# Editing a nanobody against a bacterial ankyrin repeat protein

The target is a bacterial ankyrin repeat domain-containing protein: MQNRELPPPIDPAVVREYVLNAHGDLARVEQLIAQEPRLVNAVWDWGGGDWESGLGAAAHTGRKEIARFLLAHGARIDLFAAAMLDQLEIVRATLEAFPSALHVPGPHGIPLLAHAKIGGADSVVAHLEALLSREEQ

Starting nanobody binder (numbered sequentially, not by an antibody scheme): QVQLAESGGGLVQPGGSLRLSCSASGGTELLIAMGWYRQAPGKQRELVASIYGYNPKVTNYADSVKGRFTISRDNVEKRVYLEMNNLKPEDTAVYYCNAKVKRVHYWGQGTQVTVSS

All structures and outcomes here are computed predictions, plausible but unverified by measurement.

## Design 1

Binder Leu30 rests against target Leu20, His23 and Trp46, and binder Tyr54 against target His23, His60 and Thr61. Does Leu30Ile+Tyr54Val weaken or strengthen the predicted association?

Result: It weakens it greatly. No reliable pose emerges to explain why, and neither edit can be blamed alone.

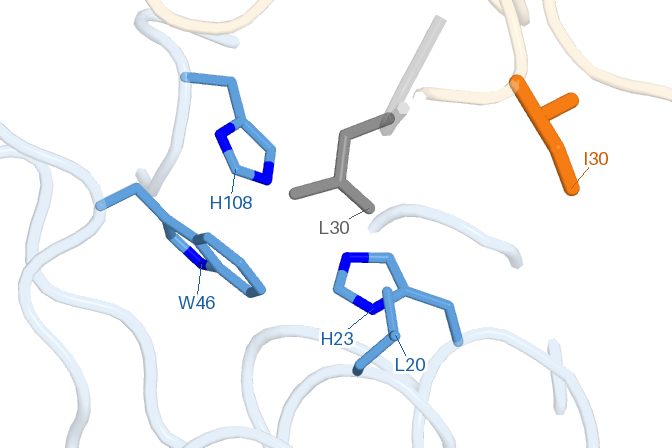
Leu30Ile laid onto the earlier design's pose, with the old side chain gray, the new one orange, and target Leu20, His23, Trp46 and His108 blue. Only one of the repeated predictions is pictured each time, with dashes for its possible hydrogen bonds; only those that persist from model to model count as bonds in the text.

## Design 2

Binder Glu29 forms a salt bridge with target Arg16 and touches Leu20, while binder Lys102 meets target Trp46. How does Glu29Leu+Lys102Gly look for binding?

Result: Poor; predicted binding deteriorates sharply, and the binder's placement is uncertain. Leucine cannot form a salt bridge and glycine has no side chain to pack, so either loss could matter.

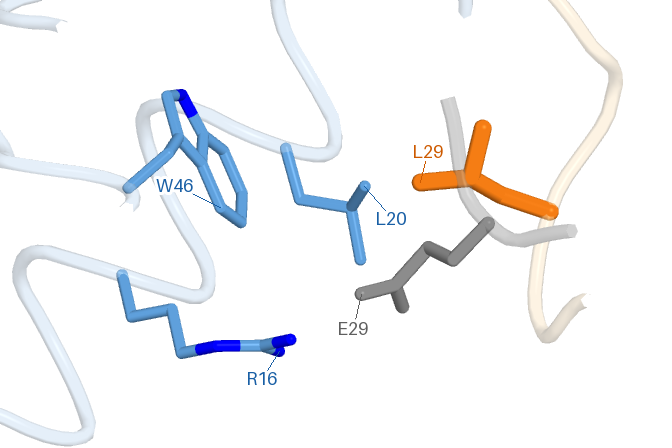
Glu29Leu laid onto the earlier design's pose, beside target Arg16, Leu20 and Trp46.

## Design 3

Binder Leu30 touches target Leu20, His23 and Trp46, and binder Lys100 hydrogen-bonds to the backbone of target His108. How does Leu30Met+Lys100Thr change binding?

Result: It severely erodes predicted binding, leaving no dependable pose. Threonine may be too short to reach that backbone, or flexible methionine may fit less snugly.

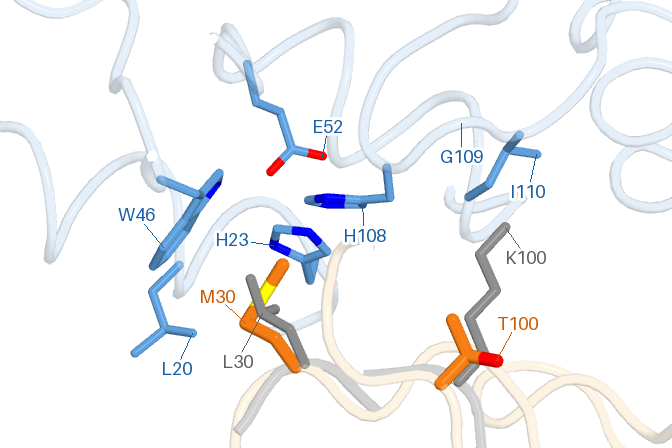
Leu30Met+Lys100Thr with target residues including Leu20, His23, Trp46 and His108.

## Design 4

In the binder's CDR1 loop, Thr28 has no lasting target contact, while Leu30 lies against target Leu20, His23 and Trp46. Does Thr28Ile+Leu30Ile weaken or strengthen the predicted association?

Result: It strengthens it, and both edits carry forward. Ile30 keeps leucine's partners and adds target His108, which binder Lys102 now also touches. Isoleucine's branching may suit this ring-rich patch, though Ile28 could contribute despite making no steady contact.

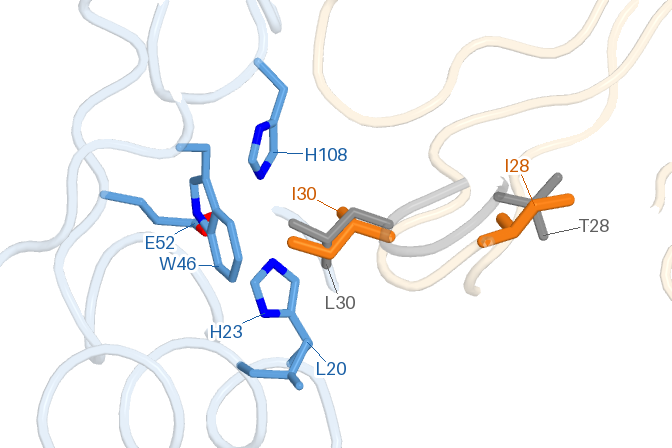
Thr28Ile+Leu30Ile with target Leu20, His23, Trp46 and His108.

## Design 5

Binder Tyr52 hydrogen-bonds to the side chain and backbone of target His60 and leans on His60 and Ile118. Binder Tyr54 touches target His23, His60 and Thr61. How does Tyr52Arg+Tyr54Phe look for binding?

Result: Poor; predicted binding falls far below that of the best design so far. Arg52 retains only target Ile118. Phe54 keeps target His23 and Thr61, and its backbone hydrogen-bonds to target Arg63. Both positions leave His60, apparently with too little gained in return.

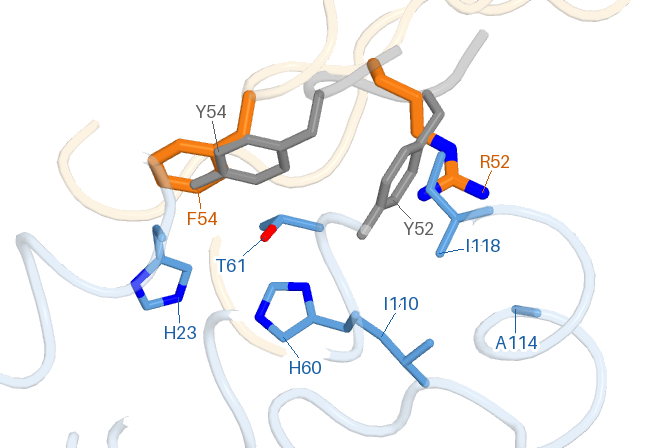
Tyr52Arg+Tyr54Phe near target His23, His60, Thr61 and Ile118.

## Design 6

Binder Tyr52, in CDR2, spans target His60 and Ile118. How does Tyr52Leu alone change binding?

Result: It erodes predicted binding heavily. Leu52 makes no stable target contact, and binder Tyr54 slips off target His60. Leucine probably lacks the reach and flat surface of the aromatic ring.

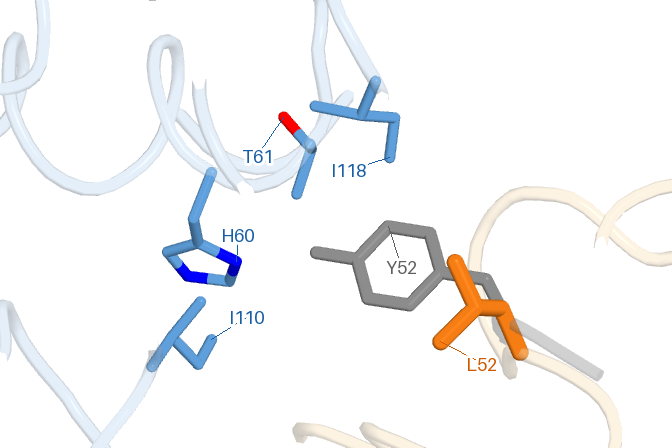
Tyr52Leu beside target His60, Thr61, Ile110 and Ile118.

## Design 7

Binder Tyr52 contacts target His60 and Ile118. Binder Arg103 hydrogen-bonds to the backbone of target Gly48 and lies against Asp50 and His108. Does Tyr52Arg+Arg103Tyr weaken or strengthen the predicted association?

Result: It weakens it drastically, and the complex cannot be modelled with confidence. Removing a positive charge beside acidic target Asp50 may hurt, as may losing the ring at binder position 52.

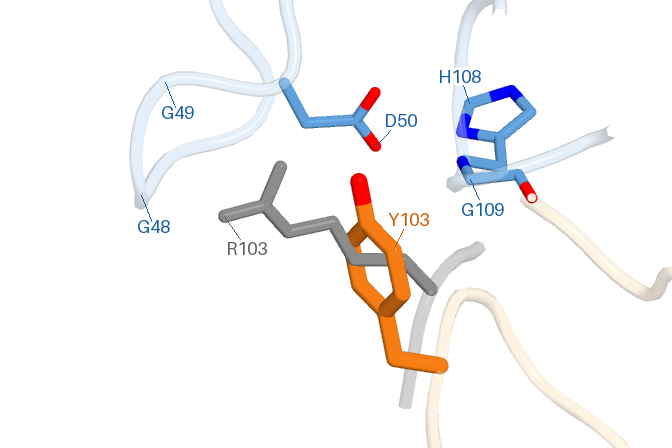
Arg103Tyr near target Gly48, Asp50 and His108.

## Design 8

Binder Ile30 nestles among target Leu20, His23, Trp46 and His108, while binder Asn55 only grazes target Ile118. How does Ile30Lys+Asn55Gly look for binding?

Result: Poor; expected binding deteriorates steeply, with no trustworthy pose. Burying lysine's charge among leucine and aromatic rings is probably costly, although its effect cannot be separated from the glycine's.

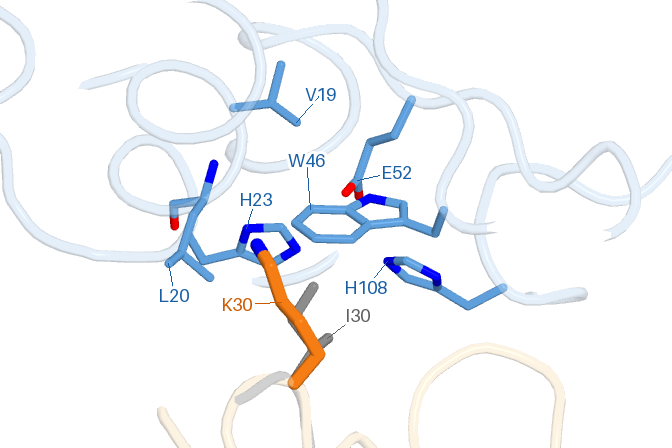
Ile30Lys laid onto the earlier design's pose, among target Leu20, His23, Trp46 and His108.

## Design 9

Binder Ile32 sits on target His108 and Ile110, and binder Arg103 engages target Gly48, Asp50 and His108. How does Ile32Phe+Arg103Leu change binding?

Result: It greatly erodes predicted binding, and no convincing pose remains. Phenylalanine may crowd the target loop, while leucine gives up arginine's charge and side-chain hydrogen bonding.

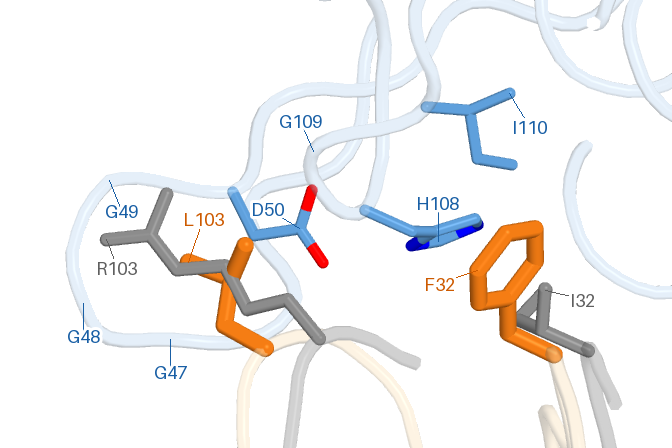
Ile32Phe+Arg103Leu with target Gly48, Asp50, His108 and Ile110.

## Design 10

Binder Tyr52 combines hydrogen bonding to target His60 with packing against His60 and Ile118. Does Tyr52Gln weaken or strengthen the predicted association?

Result: It weakens it, though less severely than leucine does. Gln52 keeps target Ile118, but both it and binder Tyr54 lose target His60. Glutamine's length may preserve some packing without replacing the ring.

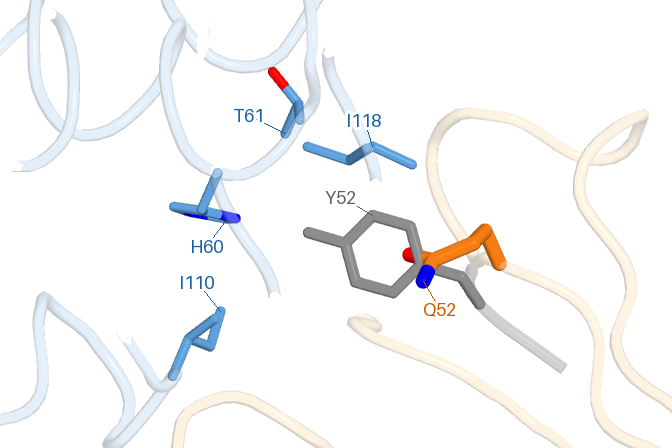
Tyr52Gln beside target His60, Thr61, Ile110 and Ile118.

## Design 11

Binder Gly53 has no persistent target contact, and binder Tyr54 lies against target His23, His60 and Thr61. How does Gly53Met+Tyr54Val look for binding?

Result: Promising; predicted binding improves, and both edits carry forward. Val54 touches target Thr61 and Ile118, while Met53 finds no steady partner. Binder Tyr52 trades all its contacts with target His60 for packing against Ala114. Binder Asn55 gains a hydrogen bond to the backbone of target Ile118, and binder Val58 reaches target Lys117.

CDR2 seems to resettle along this target helix, offsetting the lost hydrogen bonds. Tyr54Val also appears in Design 1, so its value probably depends on the residues around it.

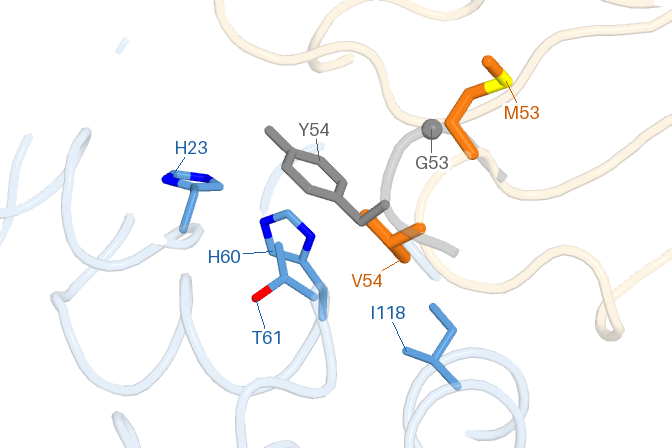
Gly53Met+Tyr54Val near target His23, His60, Thr61 and Ile118.

## Design 12

Binder Pro56, in CDR2, makes no sustained contact with the target. How does Pro56Gly change binding?

Result: It boosts predicted binding, and the edit carries forward. Gly56 has no steady partner either, so contacts do not explain the gain. Replacing rigid proline with flexible glycine may ease strain in the loop.

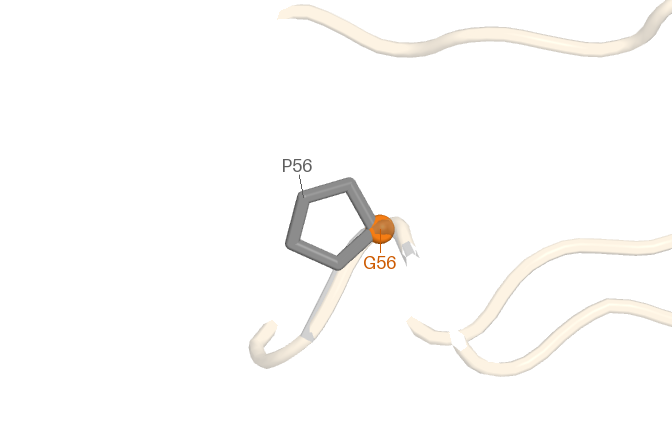
Pro56Gly, with no target residue close enough to be drawn.

## Design 13

Binder Val54 touches target Thr61 and Ile118, and binder Lys102 lies along target Trp46 and His108. Does Val54Arg+Lys102Arg weaken or strengthen the predicted association?

Result: It weakens it sharply relative to the best design so far. Arg102 keeps lysine's partners. Arg54 keeps target Thr61 but loses Ile118 and approaches target Arg63. Repulsion between these positive charges is a likely cause, though neither edit is tested alone.

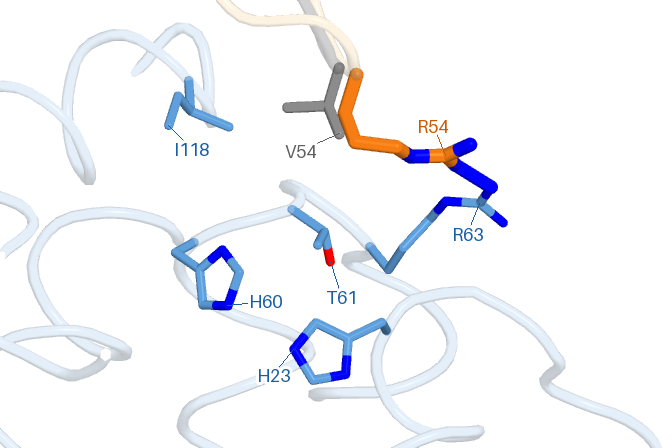
Val54Arg beside target Thr61, Arg63 and Ile118.

## Design 14

Binder Ile30 contacts target Leu20, His23, Trp46 and His108. How does Ile30Pro look for binding?

Result: Poor; modelled binding deteriorates greatly. Pro30 keeps the aromatic partners but loses target Leu20, and binder Val54 parts from target Ile118. Proline probably fills the patch less fully and may distort CDR1.

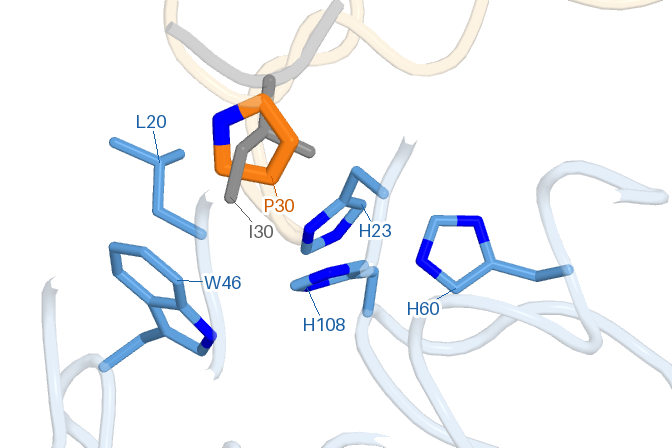
Ile30Pro among target Leu20, His23, Trp46 and His108.

## Design 15

Binder Ile32 rests on the target loop bearing His108 and Ile110. How does Ile32Leu change binding?

Result: It severely erodes predicted binding. Leu32 keeps the same partners, binder Arg103 gains packing against target Gly48, and binder Val54 loses target Ile118. These small shifts hardly explain so large a drop; isoleucine's branching near the backbone may help position the binder.

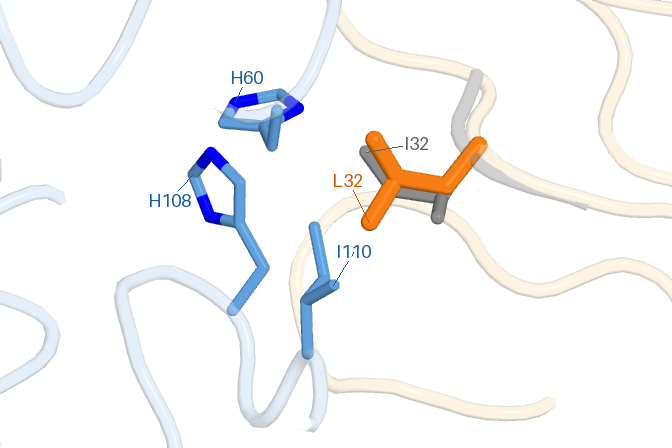
Ile32Leu beside target His60, His108 and Ile110.

## The final design

Design 12 is the overall best, carrying Thr28Ile+Leu30Ile+Gly53Met+Tyr54Val+Pro56Gly. Its interface is confidently modelled, and it is predicted to bind far better than the starting nanobody.

Final sequence: QVQLAESGGGLVQPGGSLRLSCSASGGIEILIAMGWYRQAPGKQRELVASIYMVNGKVTNYADSVKGRFTISRDNVEKRVYLEMNNLKPEDTAVYYCNAKVKRVHYWGQGTQVTVSS

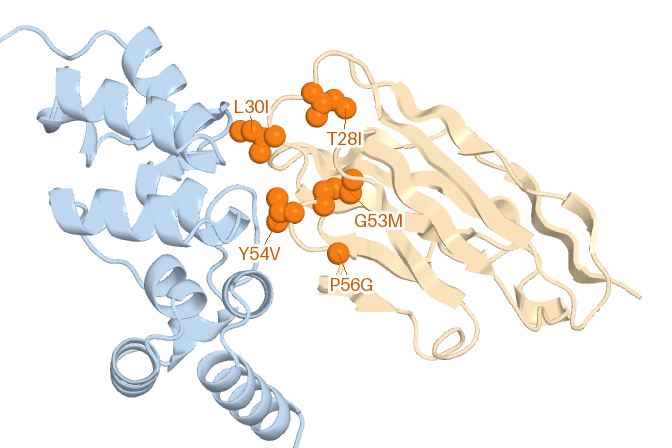
The whole final complex, with the target pale blue, the binder pale orange and the side chains that differ from the start as orange spheres.

## What this target wants from a binder

In CDR1, the predictions favor isoleucine at binder position 30, against target Leu20, His23, Trp46 and His108, and at position 32, against target His108 and Ile110. In CDR2, they favor aromatic Tyr52 and compact Val54, the latter alongside Met53 and flexible Gly56. Binder Tyr52, Val54, Asn55 and Val58 then all converge on target Ile118.

They also favor keeping the binder's charged contacts: Glu29 with target Arg16, Lys100 with the backbone of target His108, Lys102 with target Trp46 and His108, and Arg103 in a salt bridge with target Asp50. These positions are only edited together with others, so their individual importance is less certain.

The predictions argue against replacing binder Tyr52, placing proline at position 30, or making even the conservative change to leucine at position 32. With less certainty, they disfavor positive charge at binder position 30, in the largely nonpolar patch, and at position 54, beside target Arg63.